Engineer: What surface does the binder cover on this target, a DUF4359 domain-containing protein from an unclassified Synechococcus?

The target sequence is MKGLFLLASLLAAVPAHAARYDFGQGAAAVAFVMLQSGYSQRQVYDVLDKLDSQIRNSPTPYQQEAQMVKGFNFEARNNHYNCPLRISF

The starting minibinder, of 94 residues, is ERRRRRRRLLRAFFRYLRTAAGPRALDFLRRFYPDFRRRRRLSLDEALDDVLRDADRFFADAPDASPDDEERAARLGRALGALYVALIAARQDD

Backbone model:
Amino acid sequence: MKGLFLLASLLAAVPAHAARYDFGQGAAAVAFVMLQSGYSQRQVYDVLDKLDSQIRNSPTPYQQEAQMVKGFNFEARNNHYNCPLRISF
Amino acid sequence: ERRRRRRRLLRAFFRYLRTAAGPRALDFLRRFYPDFRRRRRLSLDEALDDVLRDADRFFADAPDASPDDEERAARLGRALGALYVALIAARQDD
């Protein structure tokens, strides 16, 4: 197992990419829970605007916004009945 | 009224973590979320940076690669996205 450095580099790249899509899914799930908890759509979109601002200004591996947008909209469309939320950062 | 809405949000958020994000992501958040909740003085930027840094360290300490590493990363990603929205919502009134 002396190739751990090479393997770790490959795993770090792949999980970061997949994690960005899944990050969007998690955000959509809780954004929908906000609506169910009594927040207005405007309040939810204000929160999502702050999320977008945080991601753009972060030097983290989660800066792959296109994958996050795909994950958010997939989750909202397919896993939450009548969820009206969509993003297009 | 805001406090009741926030309590409903946090209760549903933890239910989501237990069911949808998986046990490893839940274990990560159990380690770090109580400090988040107690330390409401942190700025939102500081709190989010701490979560990302701790997640990166937690992930780097994972055991040797296995066939389900992608699923663990996926579950952590979902947990982090859920956490970000919940924390921003909880601090909306600051």

Analyst: It covers a mostly helical face. Binder helix 4 lies along the target's nonpolar F23, V30, M34, V47 and L51, with acidic D22 at one edge. Helix 1 covers the target from G26 to Y39. All structures and outcomes here are computed predictions, untested by experiment.

Engineer: The first round swaps L to R at binder position 52, D to R at 64 and D to F at 93. None of the old residues holds a steady target contact. What happens?

Analyst: Predicted affinity is essentially unchanged, so the starting design remains the baseline. The pose shifts and F93 meets the target's M34, Y39, Q43 and V47, but the added packing brings no net gain in this combination.

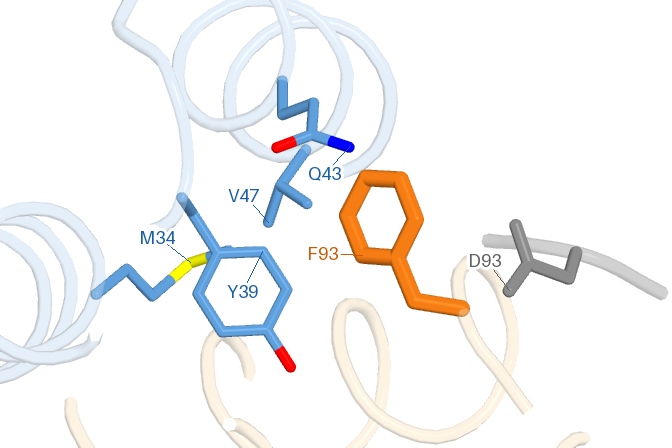
D to F at 93 near target M34, Y39, Q43 and V47, with the old side chain gray, the new one orange and target residues blue. Only one of the repeated predictions is pictured each time, with dashes for its possible hydrogen bonds; the discussion ignores those that don't recur across predictions.

Engineer: What about D to L at 45, A to I at 65 and E to V at 70? Only D45 has a partner, hydrogen bonding to target Q54.

Analyst: Computed binding goes down. In a shifted pose, L45 rests against Q54 without the hydrogen bond, binder L48 leaves Q54, and I65 reaches target A12. No single swap can be blamed.

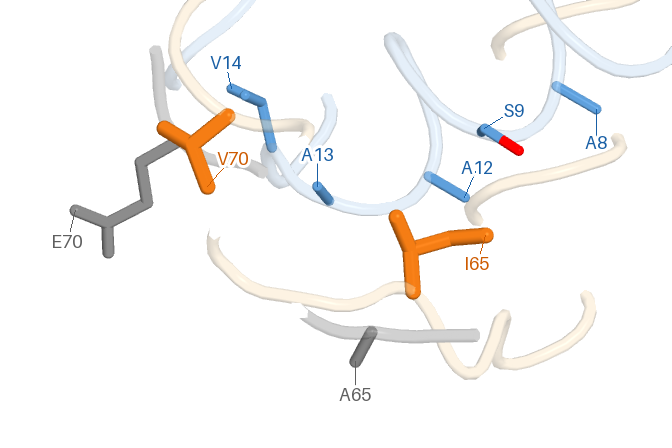
A to I at 65 and E to V at 70 near target A8, S9 and A12, with the old binder laid onto the new pose.

Engineer: Next come R to D at 6, R to E at 8 and A to M at 82. R6 grazes target Y39, R8 hydrogen bonds to the target backbone at S37, and A82 sits against target G26 and V30.

Analyst: The calculation has no real preference, and the baseline stays. E8 lets go of the target, while M82 keeps alanine's partners. The pose is different, so methionine may not fit the original arrangement.

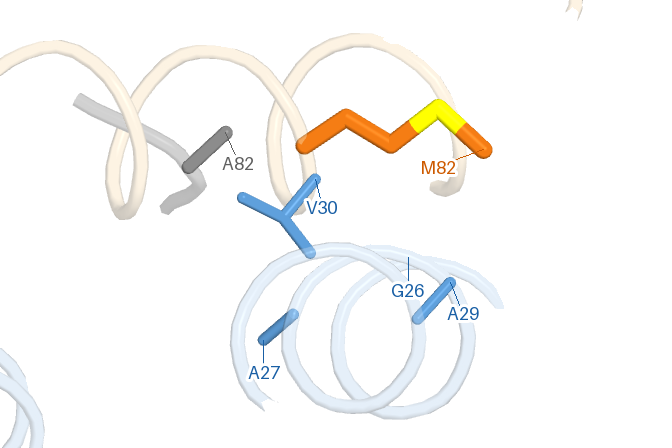
A to M at 82 beside target G26, A27, A29 and V30.

Engineer: And D to Y at 69 with Y to F at 84, both in helix 4? D69 has no steady partner, while Y84 lies against target F23 and L51.

Analyst: This variant is far less likely to bind, by the model, and cannot be placed reliably. The hydroxyl of Y84 may matter, or the new ring at 69 may interfere.

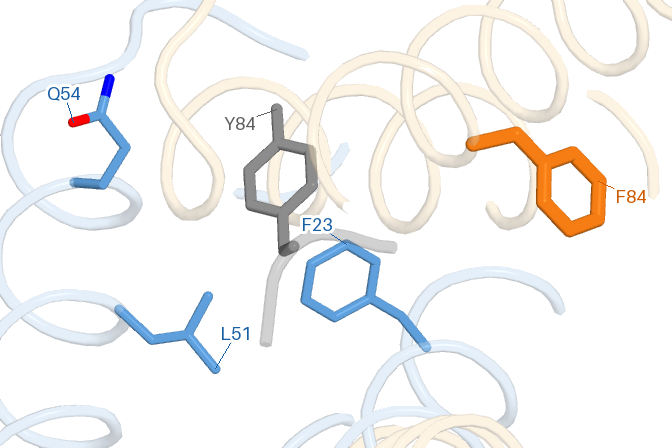
Y to F at 84 near target F23, L51 and Q54, with the variant laid onto the earlier pose.

Engineer: How about F to L at 13 and I to L at 88? F13 brushes target V30, and I88 nestles against target V47, K50 and L51.

Analyst: Predicted affinity increases, and both swaps enter the baseline. The leucines keep the same partners, while the pose shifts and binder D45 and L48 release target Q54, suggesting those contacts are dispensable. Leucine suits a helix better than beta-branched isoleucine, which may help, but the contacts don't explain the gain.

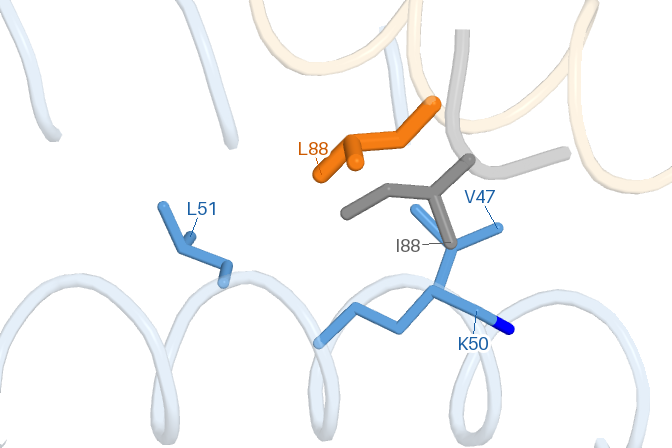
I to L at 88 beside target V47, K50 and L51.

Engineer: On that baseline, take Y to R at 16 and R to E at 24. Y16 covers target G26 and A29, and loop residue R24 has no lasting contact.

Analyst: The pair is disfavored by the calculation. R16 turns to target V33 and hydrogen bonds to Q36, while binder A74 loses target D22. A flat ring probably covers the small glycine and alanine better than a flexible, charged chain does.

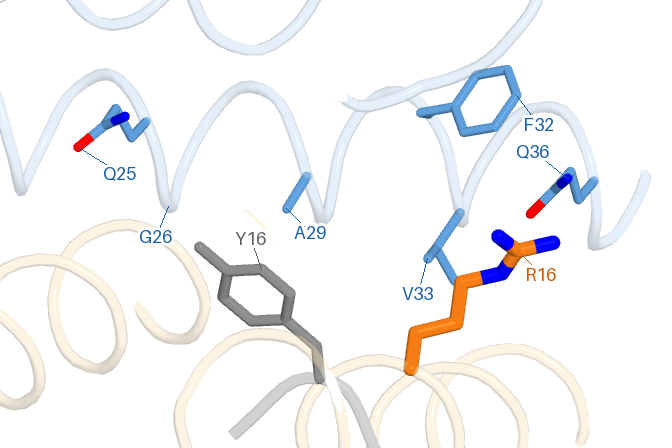
Y to R at 16 among target G26, A29, V33 and Q36.

Engineer: What of L to G at 9, Y to V at 84 and A to L at 86? On the target, L9 contacts V33, M34 and Y39, Y84 contacts F23, L51 and Q54, and A86 skims V30.

Analyst: Predicted affinity decreases. G9 hardly reaches the target, V84 keeps only F23, and binder R5 and R8 lose packing as the pose shifts. Shrinking two large side chains plausibly leaves nonpolar surface uncovered, and glycine can also loosen a helix.

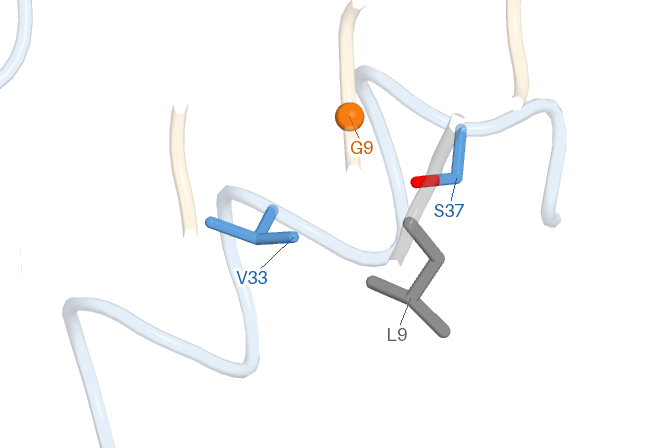
L to G at 9 near target V33 and S37, with the old binder laid onto the new pose.

Engineer: Suppose A to L at 86 comes with A to G at 74, where alanine rests on target D22.

Analyst: Computed binding goes down. The pose shifts, G74 only grazes D22, and L86 still just skims target V30. Losing a methyl group may cost both packing and helix stability, though the larger leucine could also be responsible.

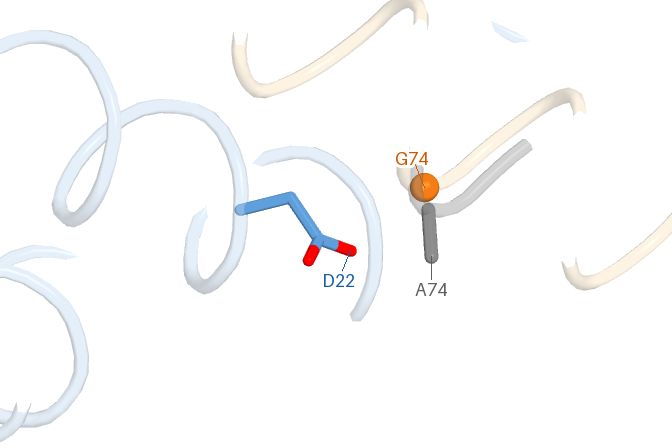
A to G at 74 beside target D22.

Engineer: Now L to Q at 44, R to Y at 78 and D to T at 93. L44 has no steady partner. R78 contacts target Q25 and forms a salt bridge with D22, and D93 hydrogen bonds to target Y39.

Analyst: That design is less likely to bind, by the model. Y78 still lies against D22 and Q25 and finds a hydrogen bond to target E75, but the salt bridge is gone, and T93 loses Y39. Either lost polar interaction could account for it.

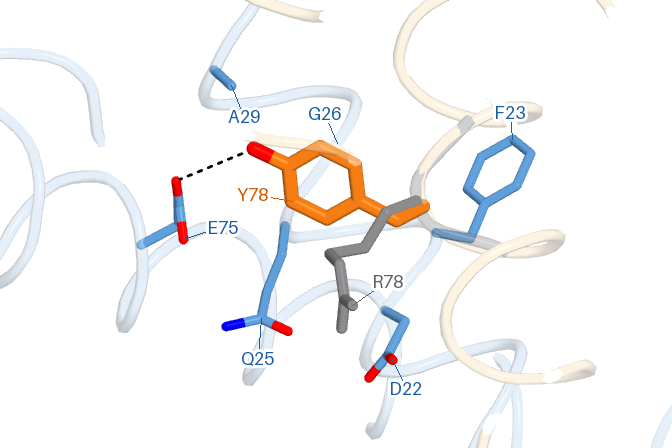
R to Y at 78 near target D22, Q25, G26 and E75.

Engineer: What follows from R to Q at 8 and L to V at 80? R8 has its hydrogen bond to target S37, and L80 leans on target F23.

Analyst: Predicted affinity decreases. Q8 loses that bond, V80 touches target L7 and F23, and binder A74 slips off D22. Losing R8 is tolerated in the third round, so the shorter, beta-branched valine is a suspect, although that round has a different pose.

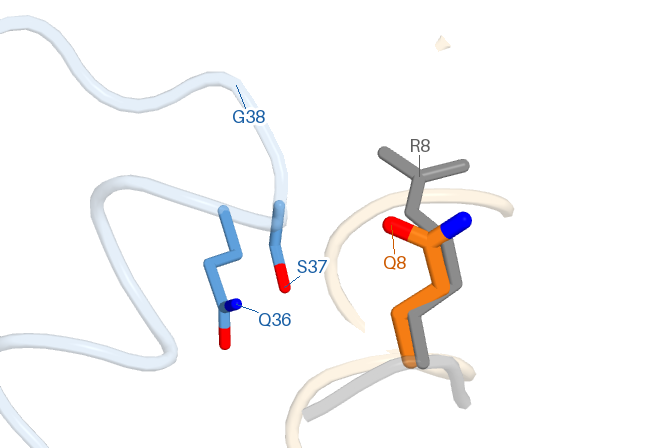
R to Q at 8 beside target Q36, S37 and G38.

Engineer: Consider L to Y at 9, A to R at 82 and A to P at 89. L9 sits on target V33, M34 and Y39, A82 on G26, and A89 on M34.

Analyst: Computed binding goes down sharply, with no trustworthy pose. Arginine may bury a charge against the target helix, proline may kink helix 4, and tyrosine may crowd its site. Their effects can't be separated.

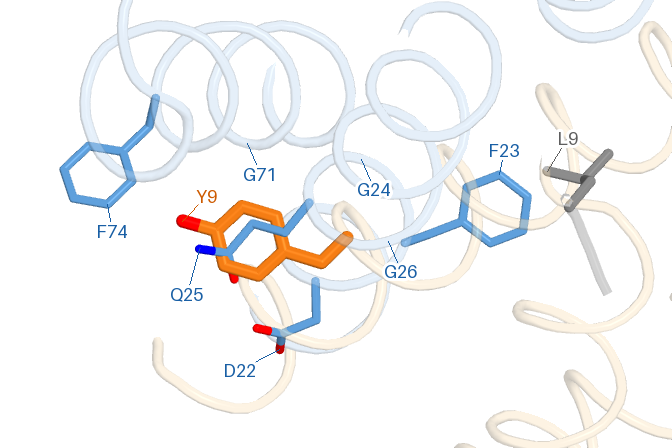
L to Y at 9, with the variant laid onto the earlier pose and target D22, F23, Q25 and G26 drawn.

Engineer: And D to R at 49 with Q to L at 92? D49 makes no regular contact, and Q92 touches target V47.

Analyst: Predicted affinity holds about level, so neither is kept. R49 brushes target L6, and L92 spreads over target Y39, Q43 and V47. As with F93, extra nonpolar contact at this end shows no net benefit.

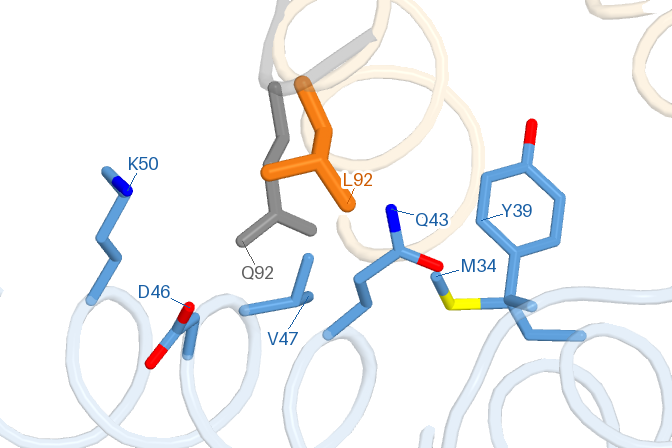
Q to L at 92 near target Y39, Q43 and V47.

Engineer: This round has Y to F at 16, L to H at 44 and A to D at 82. Y16 covers target G26 and A29, A82 also meets G26, and L44 lacks a stable contact.

Analyst: It is strongly disfavored by the calculation, and no dependable complex emerges. Aspartate is the likeliest cause, by inference: both variants with a charge at 82 lose their pose, whereas the one with methionine holds level.

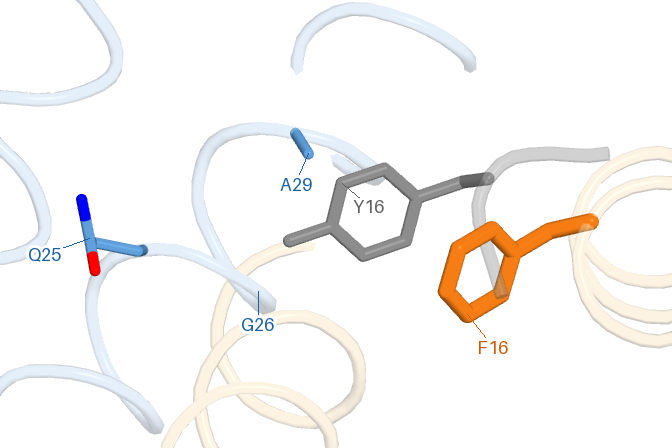
Y to F at 16 near target Q25, G26 and A29, with the variant laid onto the earlier pose.

Engineer: What about G to Y at 77 and R to Y at 78? G77 lightly touches target A19, D22 and F23, next to the salt bridge from R78 to D22.

Analyst: Binding is less likely, by the model. Y77 meets target V14 and A19, while Y78 leaves D22 and hydrogen bonds to target E75. Binder Y16 comes off G26 and A29, suggesting that the added bulk displaces the binder.

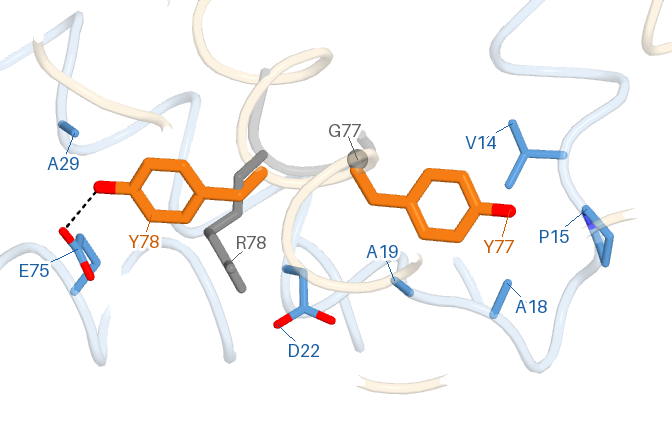
G to Y at 77 and R to Y at 78 near target V14, A19, D22 and E75.

Engineer: And G to Y at 77 alongside L to Y at 9 and A to I at 12? Binder L9 and A12 share target V33, and L9 also contacts M34 and Y39.

Analyst: Computed binding goes down. Y9 trades target Y39 for V30, I12 has no steady partner, Y77 meets target A19 and D22, and binder Y16 loses G26. Larger side chains probably disturb a close fit here.

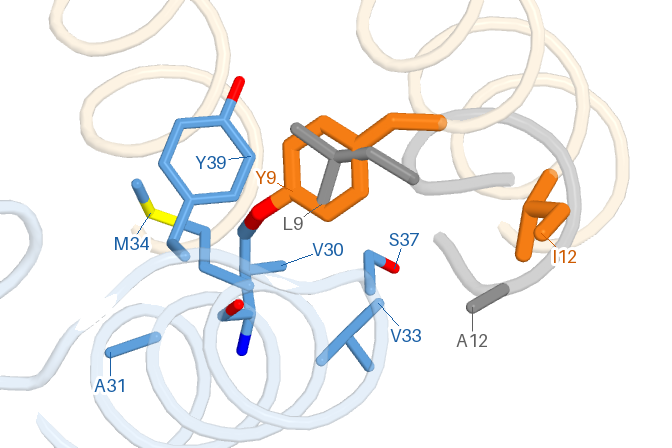
L to Y at 9 and A to I at 12 near target V30, V33, M34 and Y39.

Engineer: Then there are A to H at 20, A to L at 21 and E to A at 70, in helix 1, the following loop and helix 4. None of the old residues steadily contacts the target.

Analyst: Predicted affinity increases greatly, and all three join the baseline. The new residues make no steady target contact either, so direct contacts don't explain it. The pose shifts, perhaps because the swaps alter how the binder's helices settle, but none can take the credit alone.

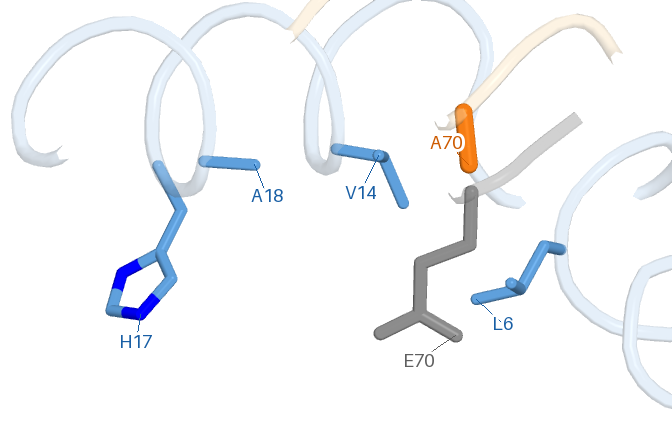
E to A at 70, with target L6, V14, H17 and A18.

Engineer: Which design is best overall?

Analyst: That one, which carries L13, H20, L21, A70 and L88 and is far more likely to bind than the start, by the model. Its helix 3 places L44 on target F23, L48 on A19 and R20, and L52 on P15, while binder D45 forms a salt bridge with target R20.

Its sequence is ERRRRRRRLLRALFRYLRTHLGPRALDFLRRFYPDFRRRRRLSLDEALDDVLRDADRFFADAPDASPDDAERAARLGRALGALYVALLAARQDD

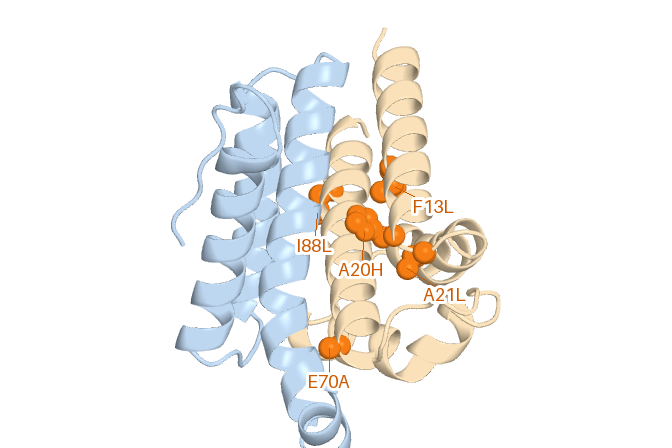
The final complex, with the target pale blue, the binder pale orange and side chains that differ from the start as orange spheres.

Engineer: So what does this target want from a binder?

Analyst: The predictions favor a nonpolar face on helix 4, with L80, Y84, V85 and L88 covering the target around F23, V30 and L51. On helix 1, they favor leucine at 9 against target V33, M34 and Y39, and tyrosine at 16 over G26 and A29. Polar partners line the edges: binder R78 with target D22, D45 with R20, R8 with S37, and D93 with Y39. Small residues suit binder positions 12, 77, 82 and 89, and positions outside the interface are worth varying.

Because the swaps come in groups, the cautions are inferences. The predictions lean against charge at 82, new glycine or proline in the contacting helices, tyrosine at 9, 77 or 78, and trimming L80 or Y84.